# Mutating a nanobody against an ASCH domain protein

The target is an ASCH domain-containing protein from *Nitrosomonas marina*, possibly just one domain of it: MKPLFIPLNAWAYEQFEAGTKTDELRRYGPRWNEKTCIPGRPAILSRGYGTKNRMSGTISAFKKVHGSQLNSAYKEAVLRVYGTLDIDVAVISITDLEDIK

The starting binder is a 124-residue nanobody: QVQLQESGGGLVQAGDSLRLSCAASGRTFRRFLFGWFRQAPGKEREFVAGISRAGRYIHYADFVKGRFTISRDNVKNTVYLQMNSLKPEDTAVYYCAALRYVGEGWTESNVDYWGQGTQVTVSS

In silico complex, binder last:
Amino acid sequence: MKPLFIPLNAWAYEQFEAGTKTDELRRYGPRWNEKTCIPGRPAILSRGYGTKNRMSGTISAFKKVHGSQLNSAYKEAVLRVYGTLDIDVAVISITDLEDIK
Amino acid sequence: QVQLQESGGGLVQAGDSLRLSCAASGRTFRRFLFGWFRQAPGKEREFVAGISRAGRYIHYADFVKGRFTISRDNVKNTVYLQMNSLKPEDTAVYYCAALRYVGEGWTESNVDYWGQGTQVTVSS
């Protein structure tokens, strides 16, 4: 199965590298759903679209969660990026992170 | 599975330096963050220093910042703790720890694999 490509802003990428982030939050939809984010599927986390800073990982879990039902930290993140909690959020859990070099 | 083996401990005088090494065997050294913890007689095990997967993010406990330096060599699959200006209060068994995830902090509950420990004794 082809790895799921997950482009990240610098801050999110650095949080995964630092070990403080295990979930990526995206707007639920055609790119981020149960058919694309299958547990066991390989993932490539990239700092932007370049090739210099990437990690491999494995999708460990996927949940569709309405923004209003998220914990307070995730609500804050969704509000900052999307400006509303009235959306469905793809909560993508990623394990086995490894620096690609 | 990862196995961790510490070395470099011993008996030294106050003010001396020691370099601890932690050799990691098994799969995918680059997958792990690494930490050093220590346990003095009669005390709970406490965090000393931690280093991220690529080595870019380093944390020290407040009491050791400035005297100790953590580093990692991803070619040799080894983690180091350089300890300078040692004090009798640094006497402890030092443990290497491998973590997939730090989460809310460098805690024992987040550690996936422990080394067996190496004794550091600092005499006055």
């Amino acid at each position: 199965m082809k790895p799921l490509f997950i482009p990240l802003n610098a801050w999110a990428y650095e949080q995964f590298e630092a070990g403080t982030k295990t979930d990526e939050l995206r707007r639920y939809g055609p790119r981020w759903n149960e058919k694309t984010c299958i547990p066991g599927r390989p993932a490539i986390l990239s700092r932007g679209y370049g090739t210099k800073n990437r990690m491999s990982g494995t999708i460990s879990a996927f949940k569709k969660v309405h923004g209003s039902q998220l914990n307070s930290a995730y609500k804050e993140a969704v509000l900052r990026v999307y400006g509303t909690l009235d959306i469905d959020v793809a909560v993508i859990s990623i394990t086995d992170l490894e620096d690609i070099k | 599975q990862v196995q961790l083996q510490e070395s470099g401990g011993g008996l030294v005088q106050a003010g001396d330096s020691l370099r601890l090494s932690c050799a990691a065997s098994g799969r995918t050294f680059r997958r792990f963050l690494f930490g050093w913890f220590r346990q003095a007689p009669g005390k709970e095990r406490e965090f000393v220093a931690g280093i991220s997967r690529a080595g870019r993010y380093i944390h020290y406990a407040d009491f050791v910042k400035g005297r100790f330096t953590i580093s990692r060599d991803n070619v040799k699959n080894t983690v180091y703790l350089q300890m300078n200006s040692l004090k009798p209060e640094d006497t402890a068994v030092y443990y290497c720890a491998a973590l997939r995830y730090v989460g809310e902090g460098w805690t024992e509950s987040n550690v996936d694999y422990w080394g067996q420990g190496t004794q550091v004794t600092v005499s006055s």

The site on the target spans helical residues Glu14, Phe16, Glu17 and Ala18, a loop from Gly19 to Thr22, and an acidic loop from Asp96 to Asp99, along with strand residues Arg47 and Met55. The nanobody meets it with its three binding loops, CDR1, CDR2 and CDR3. Numbering is sequential along each chain and follows no antibody scheme.

Each round mutates the incumbent, the best binder so far, and compares the result with it. All structures and binding outcomes here are computed, and none is measured.

## Arg100Asp

Arg100, in CDR3, makes no lasting contact with the target. If we swap in aspartate, does the predicted hold change?

Yes, it weakens, and the variant cannot be placed reliably. Reversing the charge may be unfavourable near the target's acidic residues, even without direct contact. The starting design remains the incumbent.

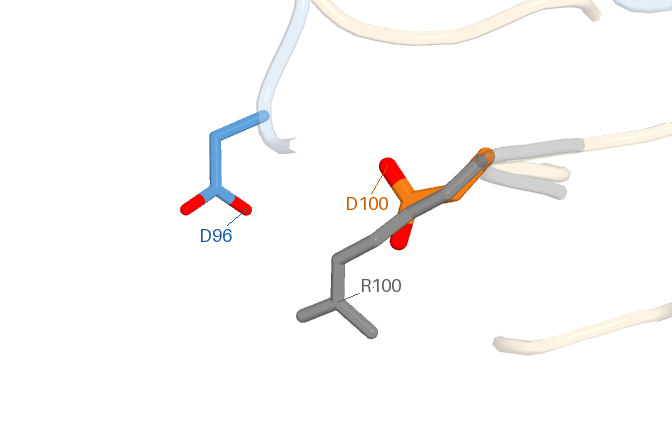
Arg100Asp near target Asp96, with the old side chain gray, the new one orange and target residues blue. Throughout, dashed lines are the polar contacts of just the one model drawn; the text counts only contacts that most of the models share.

## Gly55Asp

Gly55, in CDR2, only grazes target Glu17. What is the predicted binding outcome of Gly55Asp?

There is no meaningful shift. The aspartate has no persistent partner, which may explain why its charge is tolerated. Binder Arg53 gains a hydrogen bond to the backbone of target Leu97, and binder Tyr57 gains one to target Glu17, but the incumbent stays.

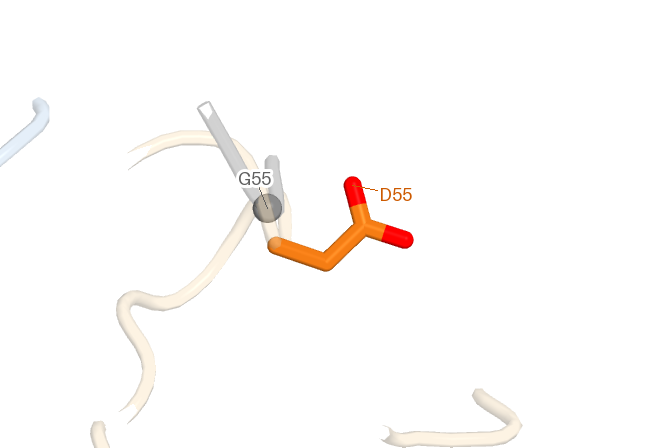
Gly55Asp, with no target residue close enough to draw.

## Arg56Asn + Gly103Asp

Arg56, in CDR2, forms a salt bridge with target Glu17, while Gly103, in CDR3, hydrogen-bonds backbone to backbone with target Gly19. How does this pair of mutations affect the modelled bound state?

It is greatly destabilised, and no dependable pose emerges. Asparagine cannot form a salt bridge, and aspartate may crowd a close backbone approach. Either or both could be responsible, and neither is kept.

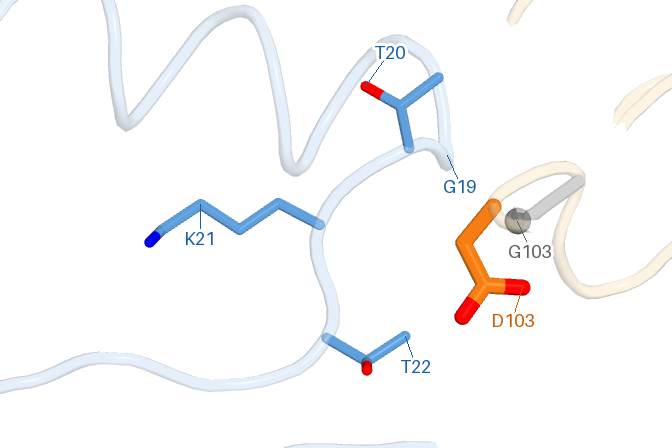
Gly103Asp beside target Gly19, Thr20, Lys21 and Thr22.

## Arg30Lys

Arg30, in CDR1, rests against target Glu98. Which tag fits the prediction for Arg30Lys: better, worse or tie?

Better, and this variant becomes the incumbent. The lysine still lies against Glu98, though it also nears the like charge of target Lys101, and binder Tyr57 stops resting on target Glu14. These contacts do not explain the gain.

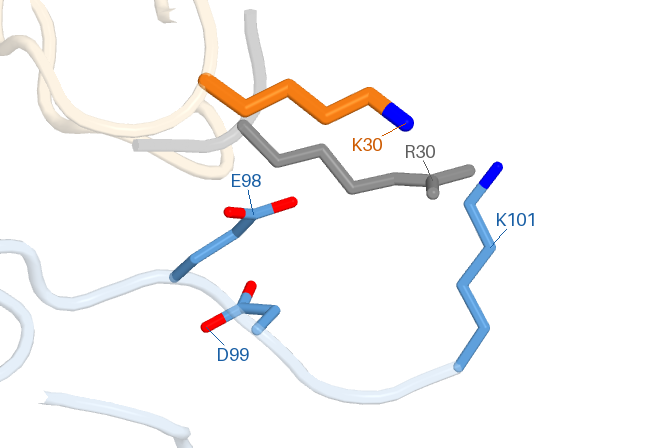
Arg30Lys with target Glu98, Asp99 and Lys101.

## Leu33Trp

Leu33, in CDR1, sits against target Gly19. True or false: Leu33Trp changes predicted binding very little?

False; it deteriorates sharply, and the binder's position becomes uncertain. Glycine has no side chain, so the leucine lies right against the target's backbone, where a large indole ring probably cannot fit. Leucine stays.

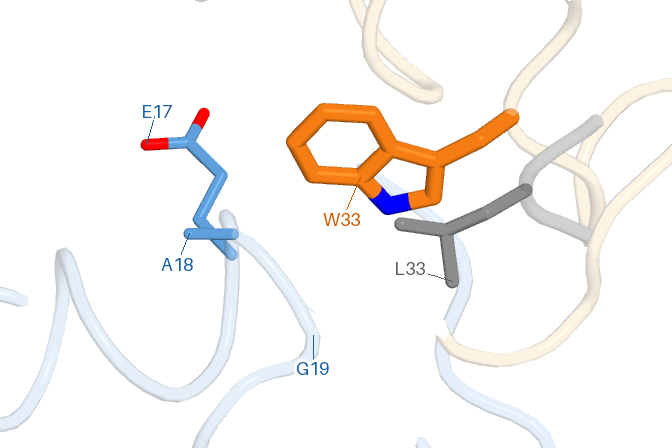
Leu33Trp facing target Glu17, Ala18 and Gly19.

## Arg56Lys

Binder Arg56 both leans on target Glu17 and forms a salt bridge with it. Does Arg56Lys compromise predicted binding?

No, it is a large improvement and gives a new incumbent. Lysine keeps the salt bridge, despite coming close to positively charged target Arg47, and binder Tyr57 gains a hydrogen bond to Glu17. The slimmer side chain may let both binder residues share that carboxylate more comfortably.

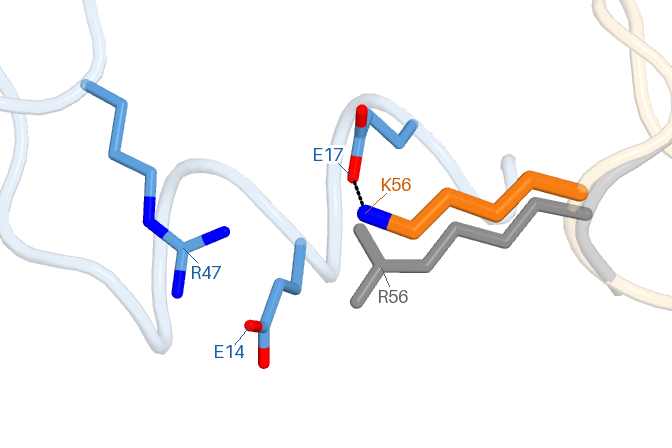
Arg56Lys with target Glu14, Glu17 and Arg47.

## Arg31Val + Arg53Gln

Arg31, in CDR1, lies against target Asp96 and Glu98, forming a salt bridge with the latter. Arg53, in CDR2, hydrogen-bonds to the backbone of target Phe16 and rests on target Leu97. With valine and glutamine swapped in, is the modelled hold any different?

Yes, it is far weaker, with no trustworthy pose. Removing long, positive side chains from beside an acidic loop is a plausible cause, although the two mutations cannot be judged separately. Both arginines stay.

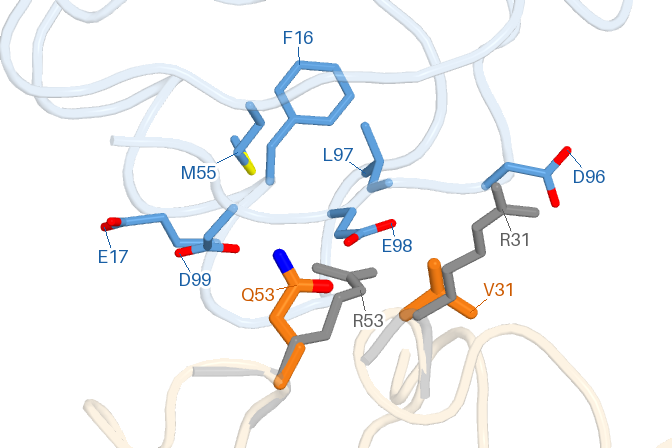
Arg31Val + Arg53Gln laid onto the incumbent's pose, near target Phe16, Glu17 and Asp96 to Asp99.

## Glu104Gly + Trp106Tyr

Neither Glu104 nor Trp106, both in CDR3, keeps in contact with the target. What binding outcome is predicted for this pair?

An improvement, and both mutations pass into the incumbent. The new residues make no lasting contact either, and binder Gly103 loses its backbone hydrogen bond to target Gly19. The gain might come from loop shape or reduced negative charge, but the contacts do not account for it, and neither mutation can take sole credit.

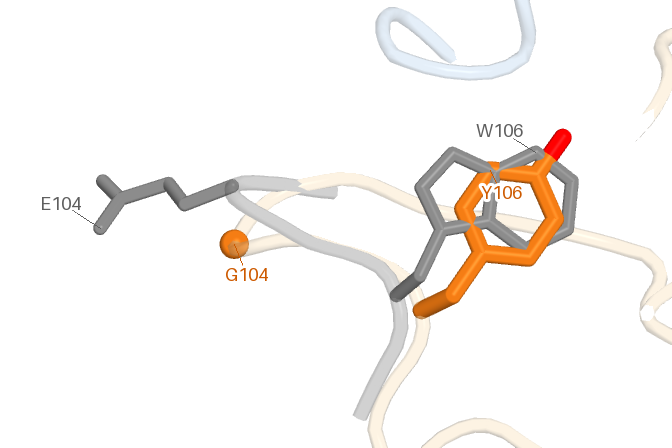
Glu104Gly + Trp106Tyr, with no target residue near enough to show.

## Ala54Lys

Ala54, in CDR2, just brushes target Asp99. How would you characterise the effect of Ala54Lys on the computed bound state?

It is strongly destabilised, so alanine stays. Yet the lysine forms a salt bridge with target Glu17 and lies against Asp99. It may crowd a carboxylate already engaged by binder Lys56 and Tyr57; an added salt bridge is not automatically a gain.

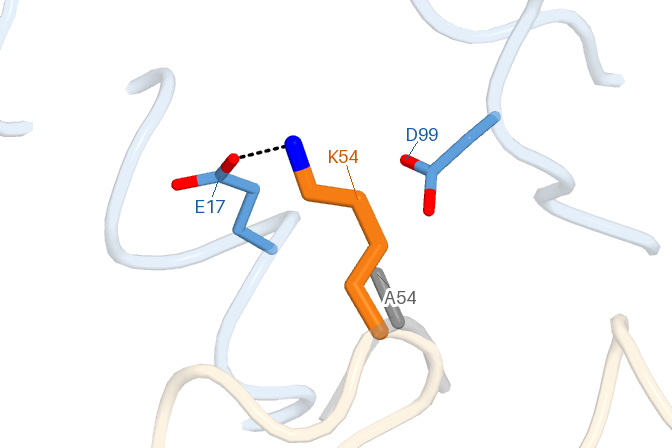
Ala54Lys with target Glu17 and Asp99.

## Ala54Ser

The same alanine, lightly touching target Asp99, now becomes serine. Is Ala54Ser predicted to be better, worse or a tie?

Worse, and it is set aside. Serine makes the same faint contact, so the contacts offer no explanation. Taken with the lysine result, this suggests a preference for a small, nonpolar side chain.

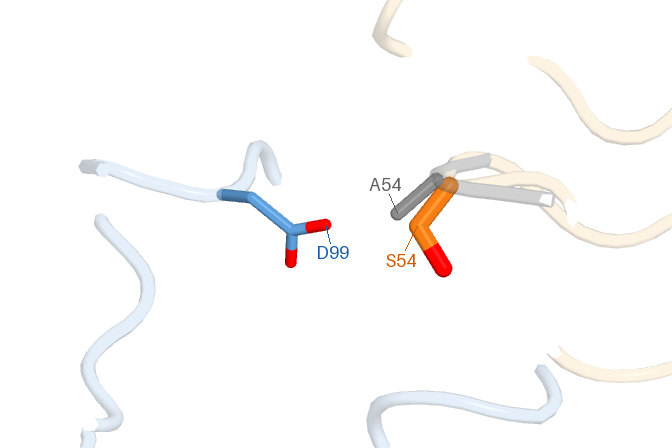
Ala54Ser beside target Asp99.

## Leu33Asn

Binder Leu33 still covers target Gly19. True or false: Leu33Asn makes little difference to modelled binding?

False; binding declines, and leucine is retained. Asparagine only skims target Ala18 and Gly19, although binder Lys56 now leans on target Glu17. A shorter, polar side chain probably covers this flat patch less well.

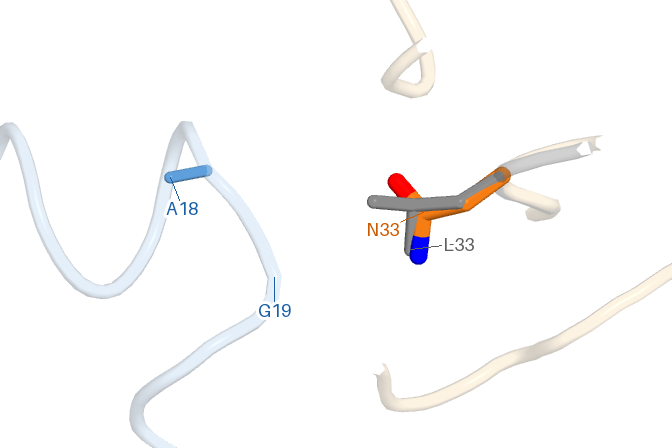
Leu33Asn facing target Ala18 and Gly19.

## Val102Leu

Val102, in CDR3, lies against target Gly19 and hydrogen-bonds with it backbone to backbone. Is predicted binding compromised by Val102Leu?

Yes, so valine stays. Leucine preserves both interactions and also reaches target Thr20, so lost contacts are not the explanation. Valine branches close to the backbone and favours an extended chain, which may suit this pairing better.

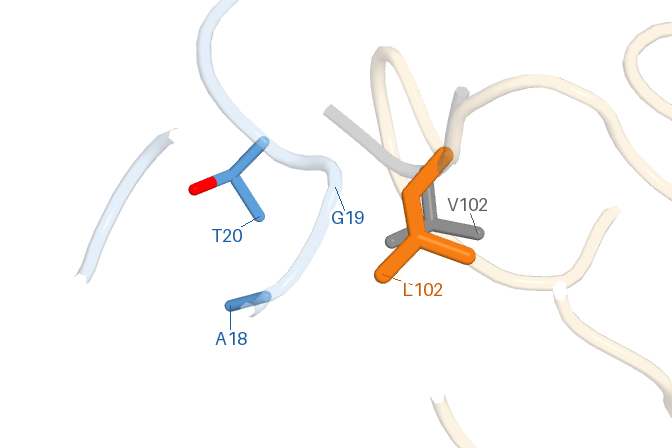
Val102Leu with target Ala18, Gly19 and Thr20.

## Leu33Phe

The leucine resting on target Gly19 next gives way to phenylalanine. Is the binder expected to hold on any differently?

Yes, much less well, and the incumbent stands. The ring lies against target Ala18 and Gly19, binder Tyr101 gains contact with Gly19, and binder Gly103 recovers its backbone bond there. These additions do not explain the loss. As with tryptophan, a rigid aromatic group may fit poorly where leucine supplies moderate hydrophobic bulk.

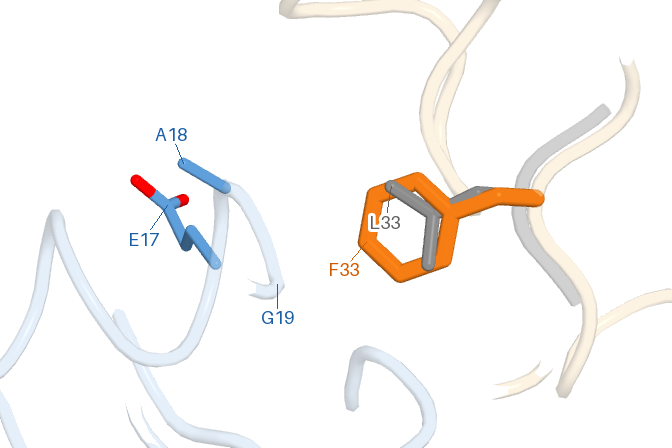
Leu33Phe opposite target Glu17, Ala18 and Gly19.

## Val102Ser

Binder Val102 meets target Gly19 through both close contact and a backbone hydrogen bond. What is the computed binding outcome of Val102Ser?

A reduction, so it is not adopted. Serine keeps the backbone bond and adds another hydrogen bond to Gly19's backbone, but loses the snug contact. Binder Ser52, Lys56 and Tyr101 settle against target Ala18, Glu17 and Lys21, respectively. These gains apparently cannot replace valine's branched, nonpolar shape.

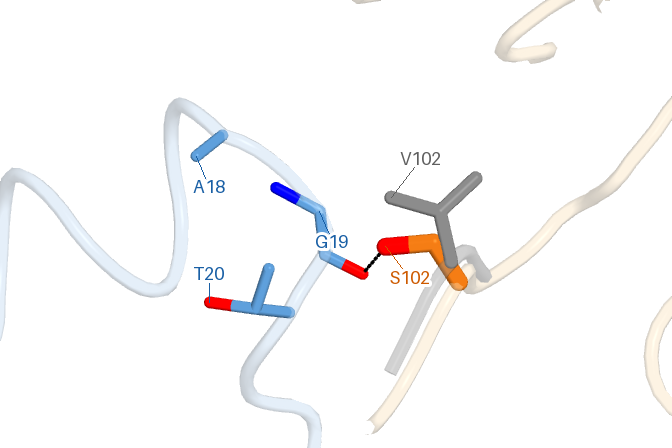
Val102Ser beside target Ala18, Gly19 and Thr20.

## Tyr57Asp

Tyr57, in CDR2, hydrogen-bonds to target Glu17 and lies across it and target Ala18. What does Tyr57Asp do to the predicted bound state?

It destabilises it severely, and tyrosine stays. Aspartate touches only Ala18, while binder Lys56 loses its salt bridge to Glu17 and its proximity to target Arg47. Binder Ser52 now contacts and hydrogen-bonds to Glu17, and binder Leu33 reaches Ala18. Losing the ring and placing an acid near a glutamate probably outweigh these additions.

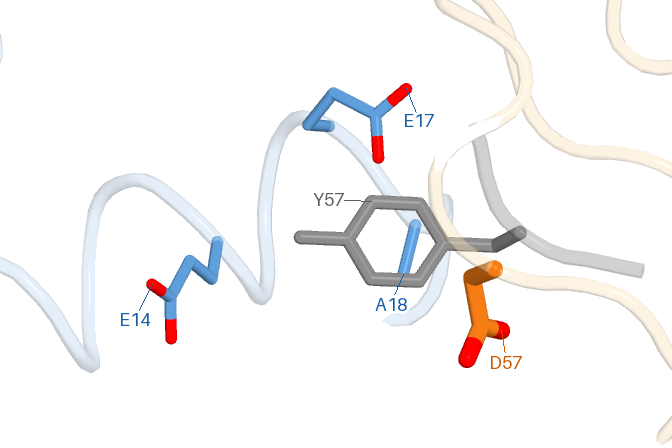
Tyr57Asp with target Glu14, Glu17 and Ala18.

## Val102Pro

The valine that pairs its backbone with target Gly19 now becomes proline. Would you tag the prediction better, worse or tie?

Worse, by a wide margin, so valine remains. Proline still touches Gly19, but the backbone hydrogen bond disappears, and binder Tyr101 loses contact with target Thr20. Proline has no amide hydrogen to donate and restricts the chain, which likely explains why it fares worse than leucine or serine.

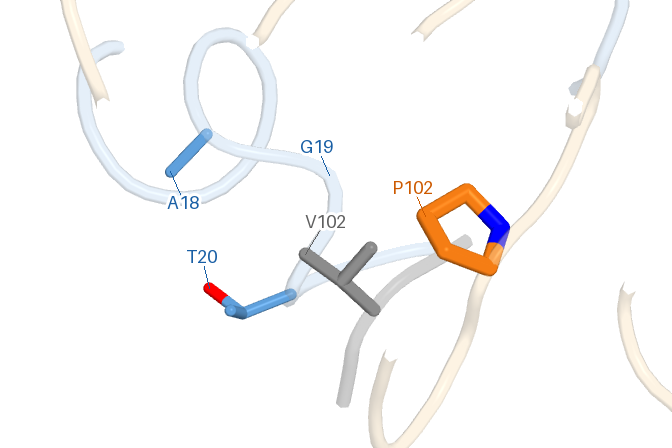
Val102Pro near target Ala18, Gly19 and Thr20.

## Lys30Asn

Binder Lys30 rests against target Glu98. True or false: Lys30Asn changes expected binding very little?

True, and the incumbent keeps its lysine. Asparagine makes the same contact, suggesting that this position does not need a positive charge, even beside a glutamate.

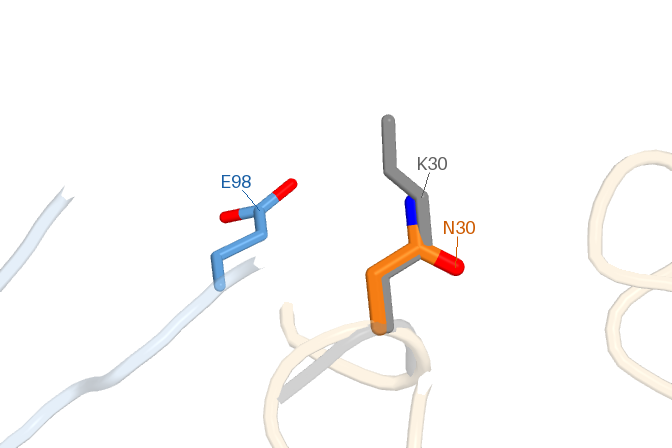
Lys30Asn beside target Glu98.

## Arg53Glu

Binder Arg53 now hydrogen-bonds to the backbones of target Phe16 and Glu17 and lies against target Leu97. Does Arg53Glu compromise modelled binding?

Yes, heavily, and the binder can no longer be placed with confidence. Arginine can donate hydrogen bonds to backbone carbonyls, whereas a glutamate side chain cannot and is probably repelled by nearby acids. Arginine is kept.

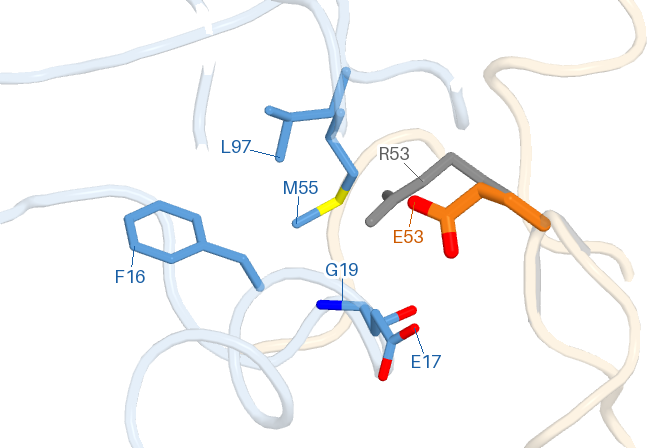
Arg53Glu laid onto the incumbent's pose, near target Phe16, Glu17, Gly19, Met55 and Leu97.

## What this target wants from a binder

The best design overall carries Arg30Lys + Arg56Lys + Glu104Gly + Trp106Tyr. It is predicted to bind far better than the start, with a confidently modelled interface.

Its sequence is: QVQLQESGGGLVQAGDSLRLSCAASGRTFKRFLFGWFRQAPGKEREFVAGISRAGKYIHYADFVKGRFTISRDNVKNTVYLQMNSLKPEDTAVYYCAALRYVGGGYTESNVDYWGQGTQVTVSS

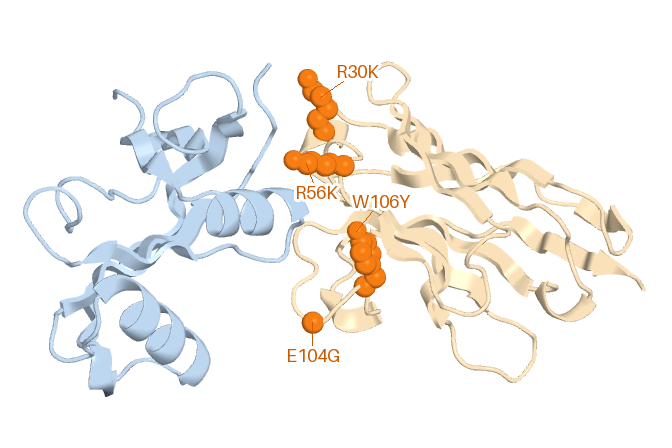
The final complex, with the target pale blue, the binder pale orange and side chains that differ from the start as orange spheres.

Around target Glu17, the predictions favour lysine at binder position 56 for the salt bridge, tyrosine at 57 for its hydroxyl and ring, and arginine at 53 to reach the target's backbone. Position 54 does best with small, nonpolar alanine.

At target Gly19, they favour a close, nonpolar fit: leucine at binder position 33, and valine at 102 with its backbone free to hydrogen-bond. Binder Tyr101 rests on target Thr20 and Thr22, though it is never varied.

At the acidic loop, binder Arg31 supplies a salt bridge to target Glu98, but its value is not tested alone. Binder position 30 accepts lysine or asparagine. Away from the interface, Gly104 and Tyr106 are favoured as a pair.

The predictions argue against acids at binder positions 53, 57 and 100, aromatic rings or asparagine at 33, lysine or serine at 54, and leucine, serine or especially proline at 102. They favour side chains that fit and preserve the existing hydrogen bonds and salt bridges over those that merely add contacts.